The target is an archaeal SprT-like domain-containing protein.

Target sequence: MKMTTKIDIENIKSKVIDLTKVDSIKILTKKIRAIAYYDWEKDLIVINEDIFKNVSEDCLTYIIVHEVIHKLTNTKGHGAKFLNKLLSIYSMDEITKYETEIYSAIQKSNLRTKLL

Starting binder sequence: MSEKERKDAILVIMYEIRKILIYLINIIENLIEEVDDEEIKKILKAILKVLEELAKVANEQIEKENQ

The predicted pose of the binder on its target:
């Protein structure tokens, strides 16, 4: 009876690897205040578990790519280096679509989380 | 300031502004769904339209600077 398909994390990982050209990625979901972050010590992408459950697979791909770009550009913020890399992968229309989906998920779940 | 530095600065500024606009748009959309008063809904929809237009302008400026 479960209509919701399981998130195919291996398919998402494959898409992220294709888009970013990294060799591999490690993903963990847990209860955090942020949408996601890159853990520099563990070389690990941590995703908010409530966001993970409430957005599309394509949106999850975007979230993970966003964090991989911080790794690739060695940036913590969204300066020009980060943005130039992001825009080489996604159009502004795609970015707006996914960020809108994220913020809608935050508002509906009453999460208090930081902007991306 | 070089042309590249100016384009990079505009890109960063527009990106941060549009993030704020998208956040506000989501808040206003939720308020429209919660409010029962039609006059208040009309005001909120007018605000939403302005925010959506500003976000569109920001996206266009980012695309212009990225080419």

Every structure and binding outcome described here is predicted by computation rather than measured.

The first candidate carries K49->A in the binder's second helix, and predicted binding is essentially unchanged. Neither lysine nor alanine keeps a lasting contact with the target, which probably explains the indifference. The starting design remains the parent sequence.

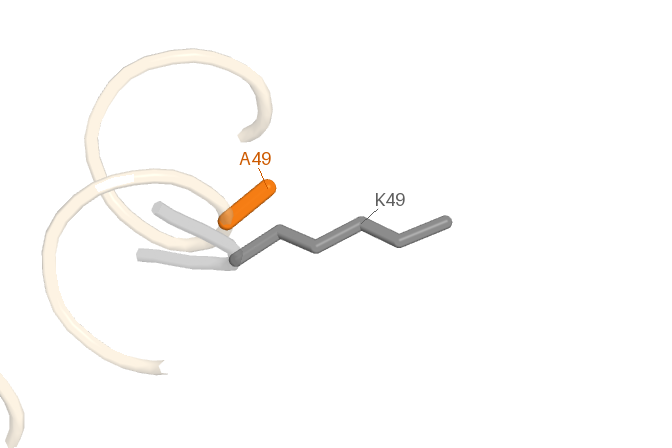
K49->A, with the old side chain in gray and the new in orange; target residues, blue in close-ups, are too distant to appear here. Here and below, any dashes link polar atoms that lie close in one sampled model; the text follows the consensus of the predictions, so the two can differ.

Combining D8->E, Y15->R, E16->Q and N30->S in the first helix is predicted to diminish binding sharply. In the parent sequence, Y15 lies against target H78 and L83 and hydrogen-bonds to target E99, while D8 rests on target A80; E16 and N30 only graze the target. The candidate cannot be placed reliably and is discarded. Trading an aromatic ring for a flexible, charged side chain may be responsible, although the mutations cannot be separated.

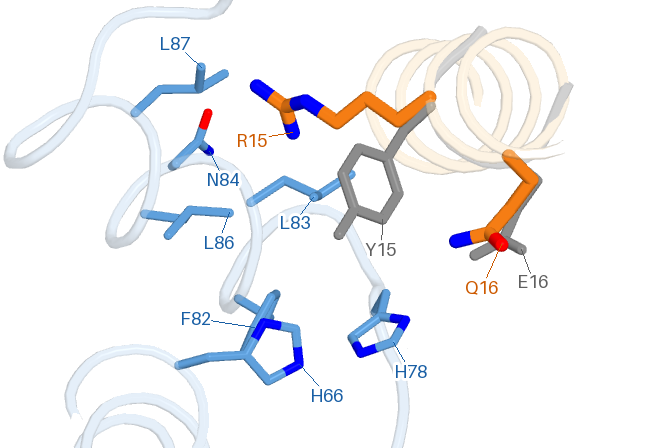
Y15->R and E16->Q laid onto the parent pose, near target H66, H78, L83 and L86.

The pair L11->F and I22->M, also in the first helix, diminishes predicted binding. Binder L11 normally meets target L83, and binder I22 sits among target T96, T100 and Y103. Both replacements remain hydrophobic but alter the shape, so a poorer fit is plausible. No dependable model of the complex emerges to confirm this, and the parent sequence stands.

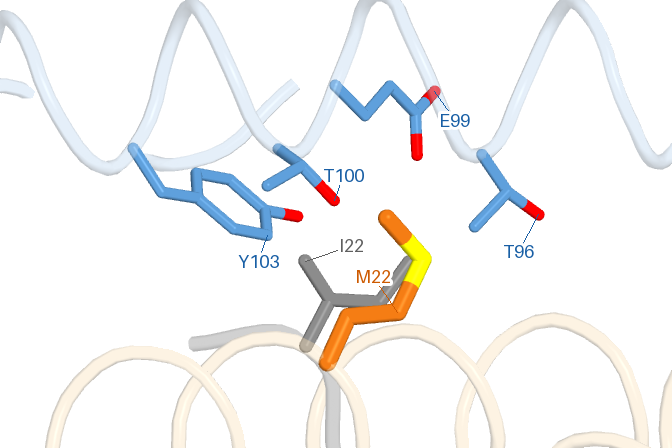
I22->M among target T96, E99, T100 and Y103.

On its own, L11->F is predicted to diminish binding and is not kept. The binder's placement again becomes uncertain, so I22->M is not needed to produce a loss. The rigid phenyl ring may be too bulky for the space that leucine fills beside target L83.

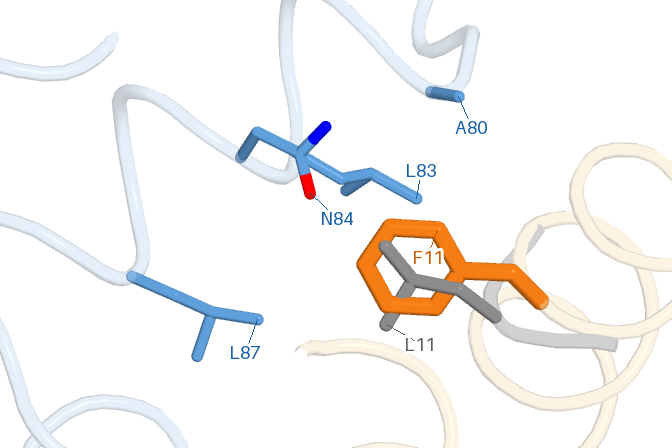
L11->F beside target A80, L83, N84 and L87.

The next candidate joins R18->H in the first helix to N59->K in the second and is predicted to boost binding. Binder position 18 trades a salt bridge with target E99 for packing and a hydrogen bond with target T96. Position 59 gives up its own hydrogen bond to that threonine and forms a salt bridge with target D93. Both still touch target M92, although binder Y15 loses its hydrogen bond to target E99. The polar partners may be better matched in this arrangement, and both mutations enter the parent sequence.

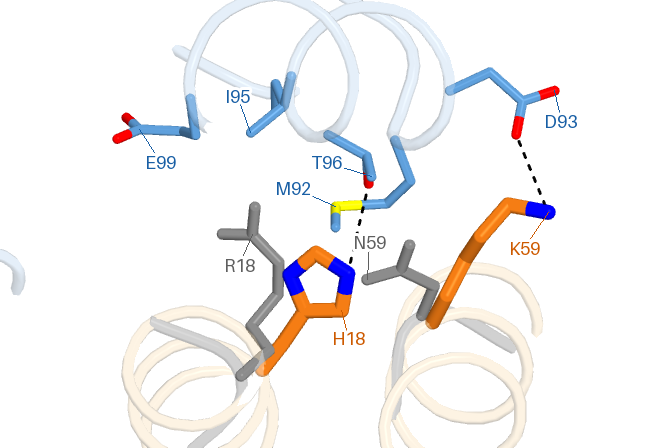
R18->H and N59->K with target M92, D93, T96 and E99.

With D8->E, E16->A, K19->G and N66->D, predicted binding is greatly diminished. No reliable complex is obtained, leaving only the old contacts as a guide. Glycine removes the side chain that hydrogen-bonds to the backbone of target L116 and tends to destabilize helices, while aspartate puts a charge where binder N66 meets the hydrophobic target L87. Either could contribute, and the set is dropped.

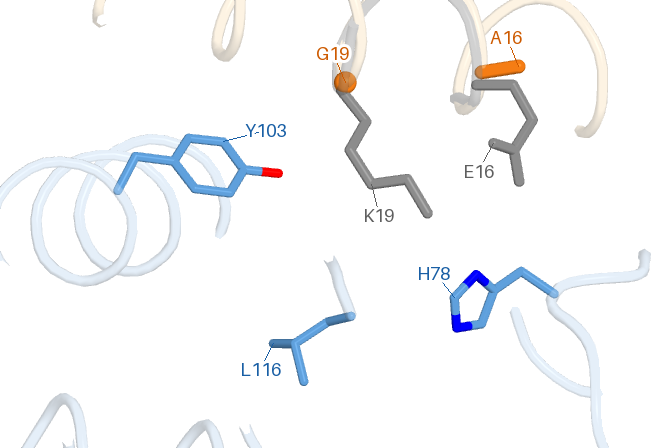
K19->G and E16->A superimposed on the parent pose, with target H78, Y103 and L116.

The single mutation Y15->E is predicted to diminish binding severely. The parent's tyrosine covers target H78, L83 and L86, whereas the glutamate variant has no well-defined placement. This largely nonpolar patch seems to need a broad ring and would offer little compensation for burying a carboxylate. Tyrosine is retained.

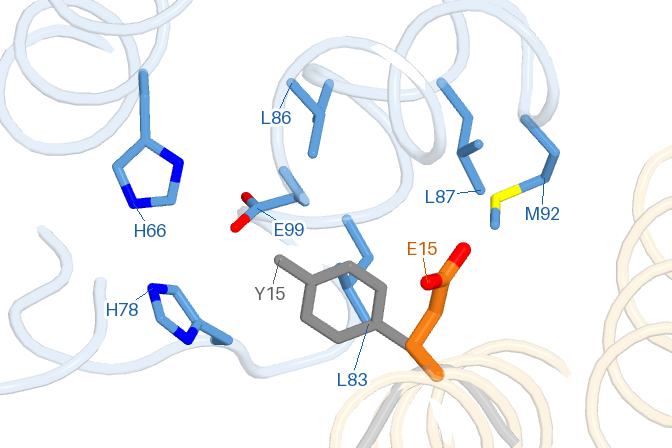
Y15->E laid onto the parent pose, surrounded by target H66, H78, L83, L86 and E99.

Together, H18->V, K19->Y, I22->Q and N30->H diminish predicted binding. Valine keeps the contact with target M92 but cannot hydrogen-bond to target T96, and tyrosine leans on target E99 in place of the backbone bond to target L116. Glutamine bonds to target T100 but leaves target Y103, while histidine loses the bond to target Q107. Elsewhere, binder Y15 shifts from target H78 toward M92. New hydrogen bonds from binder D8 and N26 apparently do not offset the losses, and the parent sequence is unchanged.

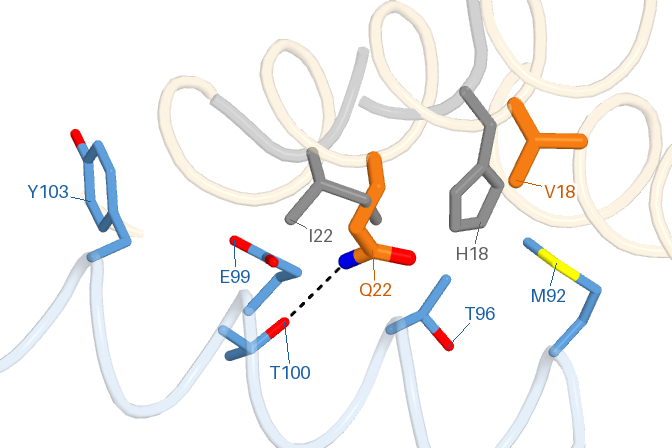
I22->Q and H18->V facing target M92, T96, T100 and Y103.

A candidate bearing L11->W, Y15->N, K59->I and I62->V is predicted to diminish binding strongly and is set aside. Its binding geometry is unresolved. It enlarges the leucine beside target L83 and L87, removes the binder's ring at 15, eliminates the charge paired with target D93 and shortens a side chain touching target L87 and M92. The earlier single mutations make positions 11 and 15 plausible causes.

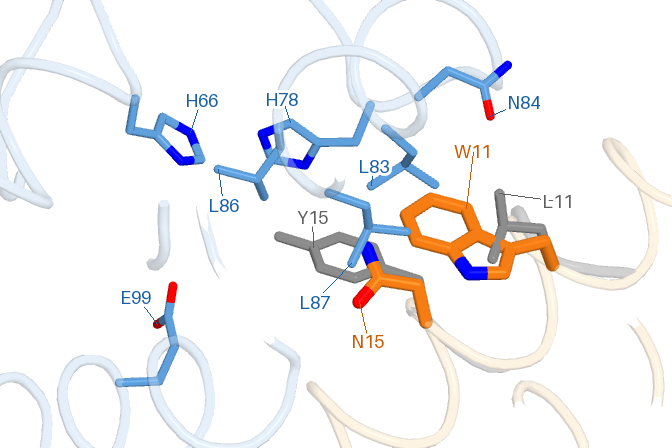
Y15->N and L11->W overlaid on the parent pose, near target H78, L83, L86 and L87.

Introducing V12->A, Y15->K, N30->M and K59->R greatly diminishes predicted binding. Alanine offers less surface to target G79, A80 and L83, and methionine cannot reproduce asparagine's hydrogen bond to target Q107, although arginine preserves the charge facing target D93. Loss of binder Y15 is again a likely contributor, but there is no trustworthy complex to inspect. None of these mutations is kept.

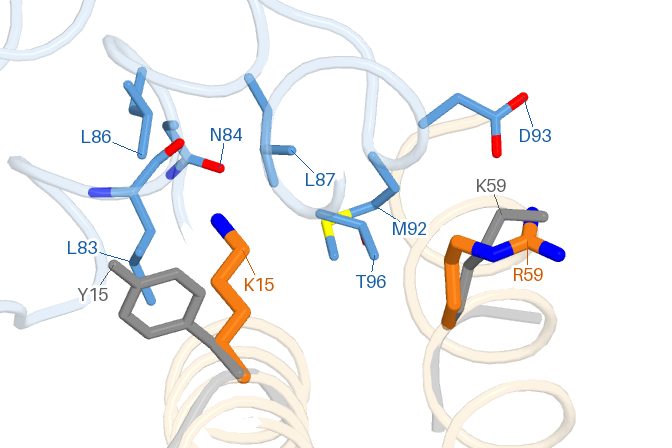
Y15->K and K59->R laid onto the parent pose, with target L83, L86, M92 and D93.

Y23->V with E63->W is predicted to diminish binding. Valine still reaches target Y103 but not L115, and the neighbouring binder I22 loses contact with target Y103. Tryptophan removes a negative charge close to target D93, yet forfeits glutamate's contact with target M92 and finds no stable partner. Lost packing appears to outweigh any relief of repulsion, so the parent sequence stays.

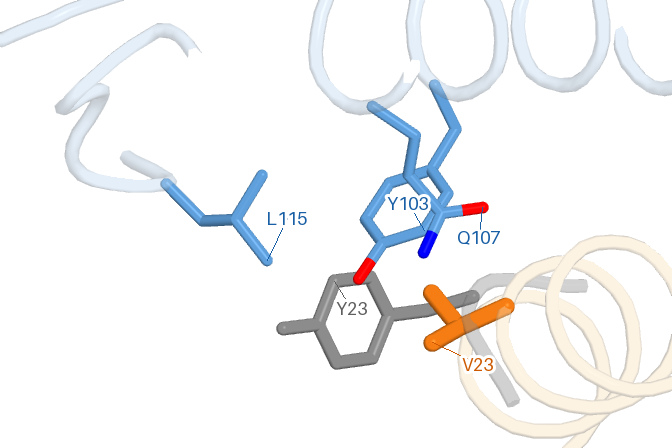
Y23->V near target Y103, Q107 and L115.

For Y15->H, H18->L, K19->Y and E63->L, the prediction is greatly diminished binding, and the candidate is rejected. Its position on the target is uncertain. Histidine is aromatic but smaller and more polar than tyrosine, and may cover target L83 and L86 poorly. Replacing the side chains that hydrogen-bond to target T96 and L116 could add to the loss.

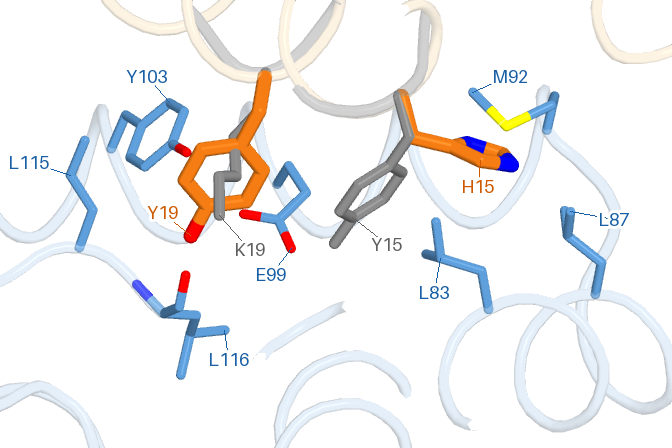
K19->Y and Y15->H superimposed on the parent pose, with target L83, E99, Y103 and L116.

N26->A, in the first helix, is predicted to boost binding. Alanine rests against target Y103 just as asparagine does, while binder K19 gains packing with that ring and binder I27 with target Q107. A small, helix-favouring side chain probably lets this stretch settle more closely against the target. The mutation joins the parent sequence.

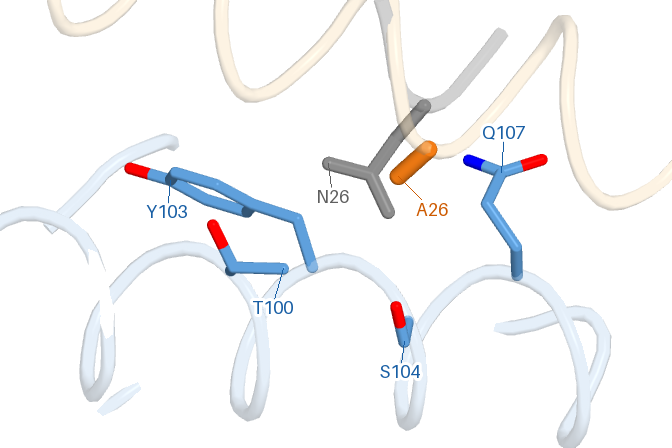
N26->A opposite target T100, Y103, S104 and Q107.

The combination V12->S, K19->R, I22->L and I62->V boosts predicted binding. Serine exchanges packing on target G79, A80 and L83 for a hydrogen bond to the backbone of target H78. Arginine gives up lysine's bonds to target H78 and L116, forming a salt bridge with target E99 and a hydrogen bond with target Y103. Leucine keeps target Y103 and touches T96 instead of E99 and T100, while valine keeps target M92 but releases L87. Binder L11 also leaves target L87, but binder Y15 gains a hydrogen bond to target H66 and binder E16 settles against target H78. The new polar contacts may drive the gain, though no mutation can be credited alone, and all are carried forward.

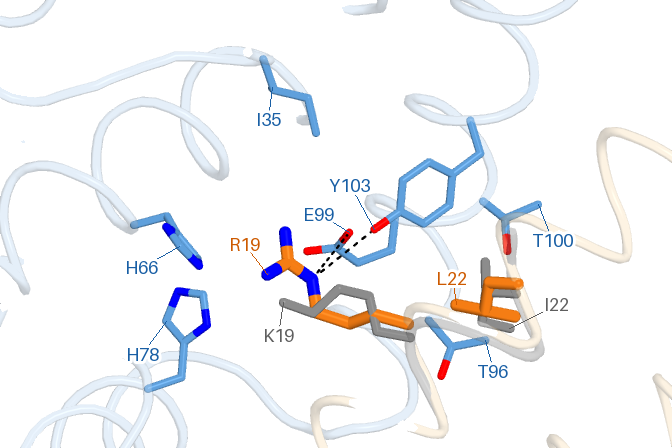
K19->R and I22->L with target H78, T96, E99, T100 and Y103.

N30->Y leaves predicted binding about the same. Tyrosine preserves the contact with target Q107 and extends to target L111, but extra surface at this end of the interface seems to add little. The parent sequence keeps asparagine.

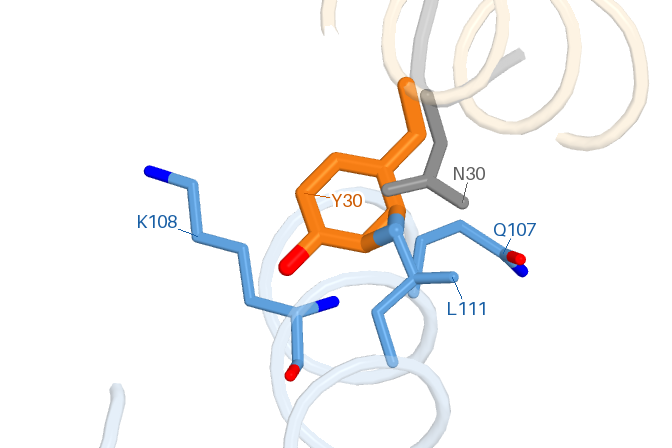
N30->Y alongside target Q107, K108 and L111.

Pairing D8->W with V62->L is predicted to diminish binding. Aspartate touches only target A80, whereas tryptophan also spreads over target L83, N84 and L87; leucine, like valine, meets target M92. Despite other gains, including a hydrogen bond from binder Y15 to target E99, binder L11 loses target L83 and binder S12 loses its bond to target H78. The large ring may displace contacts more useful than those it adds, and neither mutation is adopted.

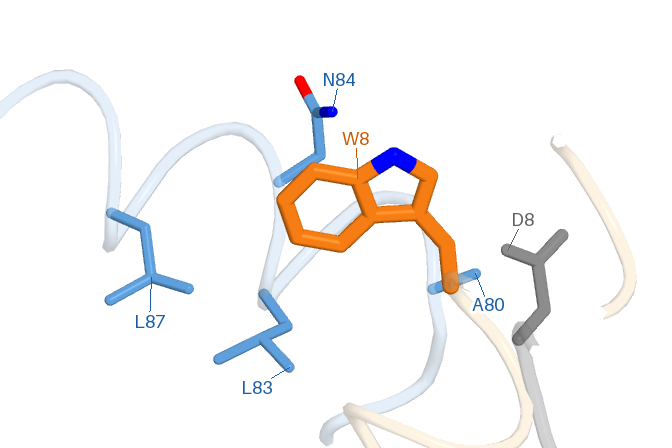
D8->W with target A80, L83, N84 and L87.

When R19->Y, Y23->W, A26->K and V62->L are combined, predicted binding diminishes sharply. In the parent sequence, R19, Y23 and A26 all contact target Y103, and R19 also pairs with target E99. Crowding around that ring and loss of the salt bridge are reasonable explanations, but the candidate yields no credible complex in which to check them or the role of position 62. It is not retained.

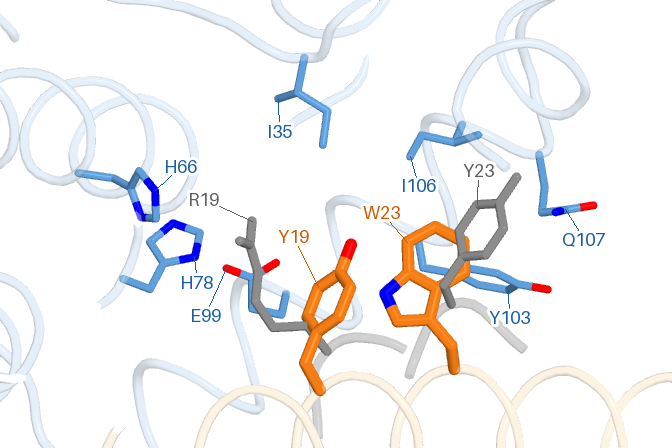
Y23->W and R19->Y near target H78, E99, Y103 and Q107.

The best design therefore carries V12->S, R18->H, K19->R, I22->L, N26->A, N59->K and I62->V. Together these are predicted to boost binding greatly over the starting design, and the interface is modelled with confidence.

Final binder sequence: MSEKERKDAILSIMYEIHRILLYLIAIIENLIEEVDDEEIKKILKAILKVLEELAKVAKEQVEKENQ

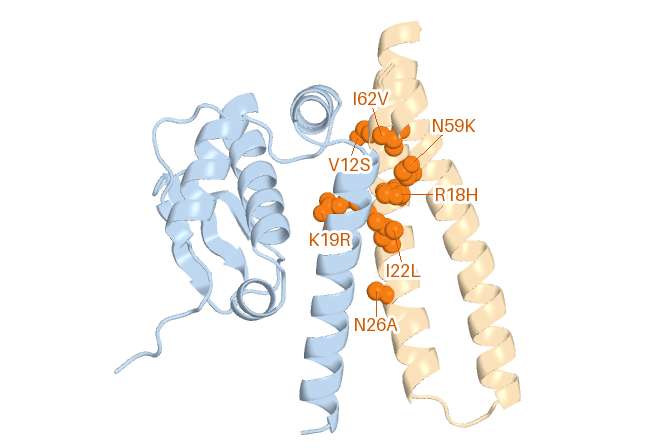
The final complex, with the target in pale blue, the binder in pale orange and side chains that differ from the start as orange spheres.

For this target, the predictions favor a binder whose first helix carries most of the interface. They support tyrosine at binder position 15, against target H78, L83 and L86, and leucine at 11, beside target L83. Every candidate replacing Y15 fares far worse, although only glutamate is tested alone. Around target Y103, they favor a small residue at 26, accompanied by an aliphatic side chain at 22 and tyrosine at 23. The preferred polar residues, supported only in combination, are serine at 12 for the backbone of target H78, histidine at 18 for target T96, and positive charges at 19 and 59 for target E99 and D93, respectively. On the second helix, a modest hydrophobic residue at 62 suffices to meet target M92.

The predictions argue against removing the tyrosine at 15 or placing a bulky aromatic residue at 11 and, less directly, against tryptophan at 8, tyrosine at 19 and crowding near target Y103. Added contact area alone does not reliably boost predicted binding; the favored side chains suit their target partners and leave room for their neighbours to do the same.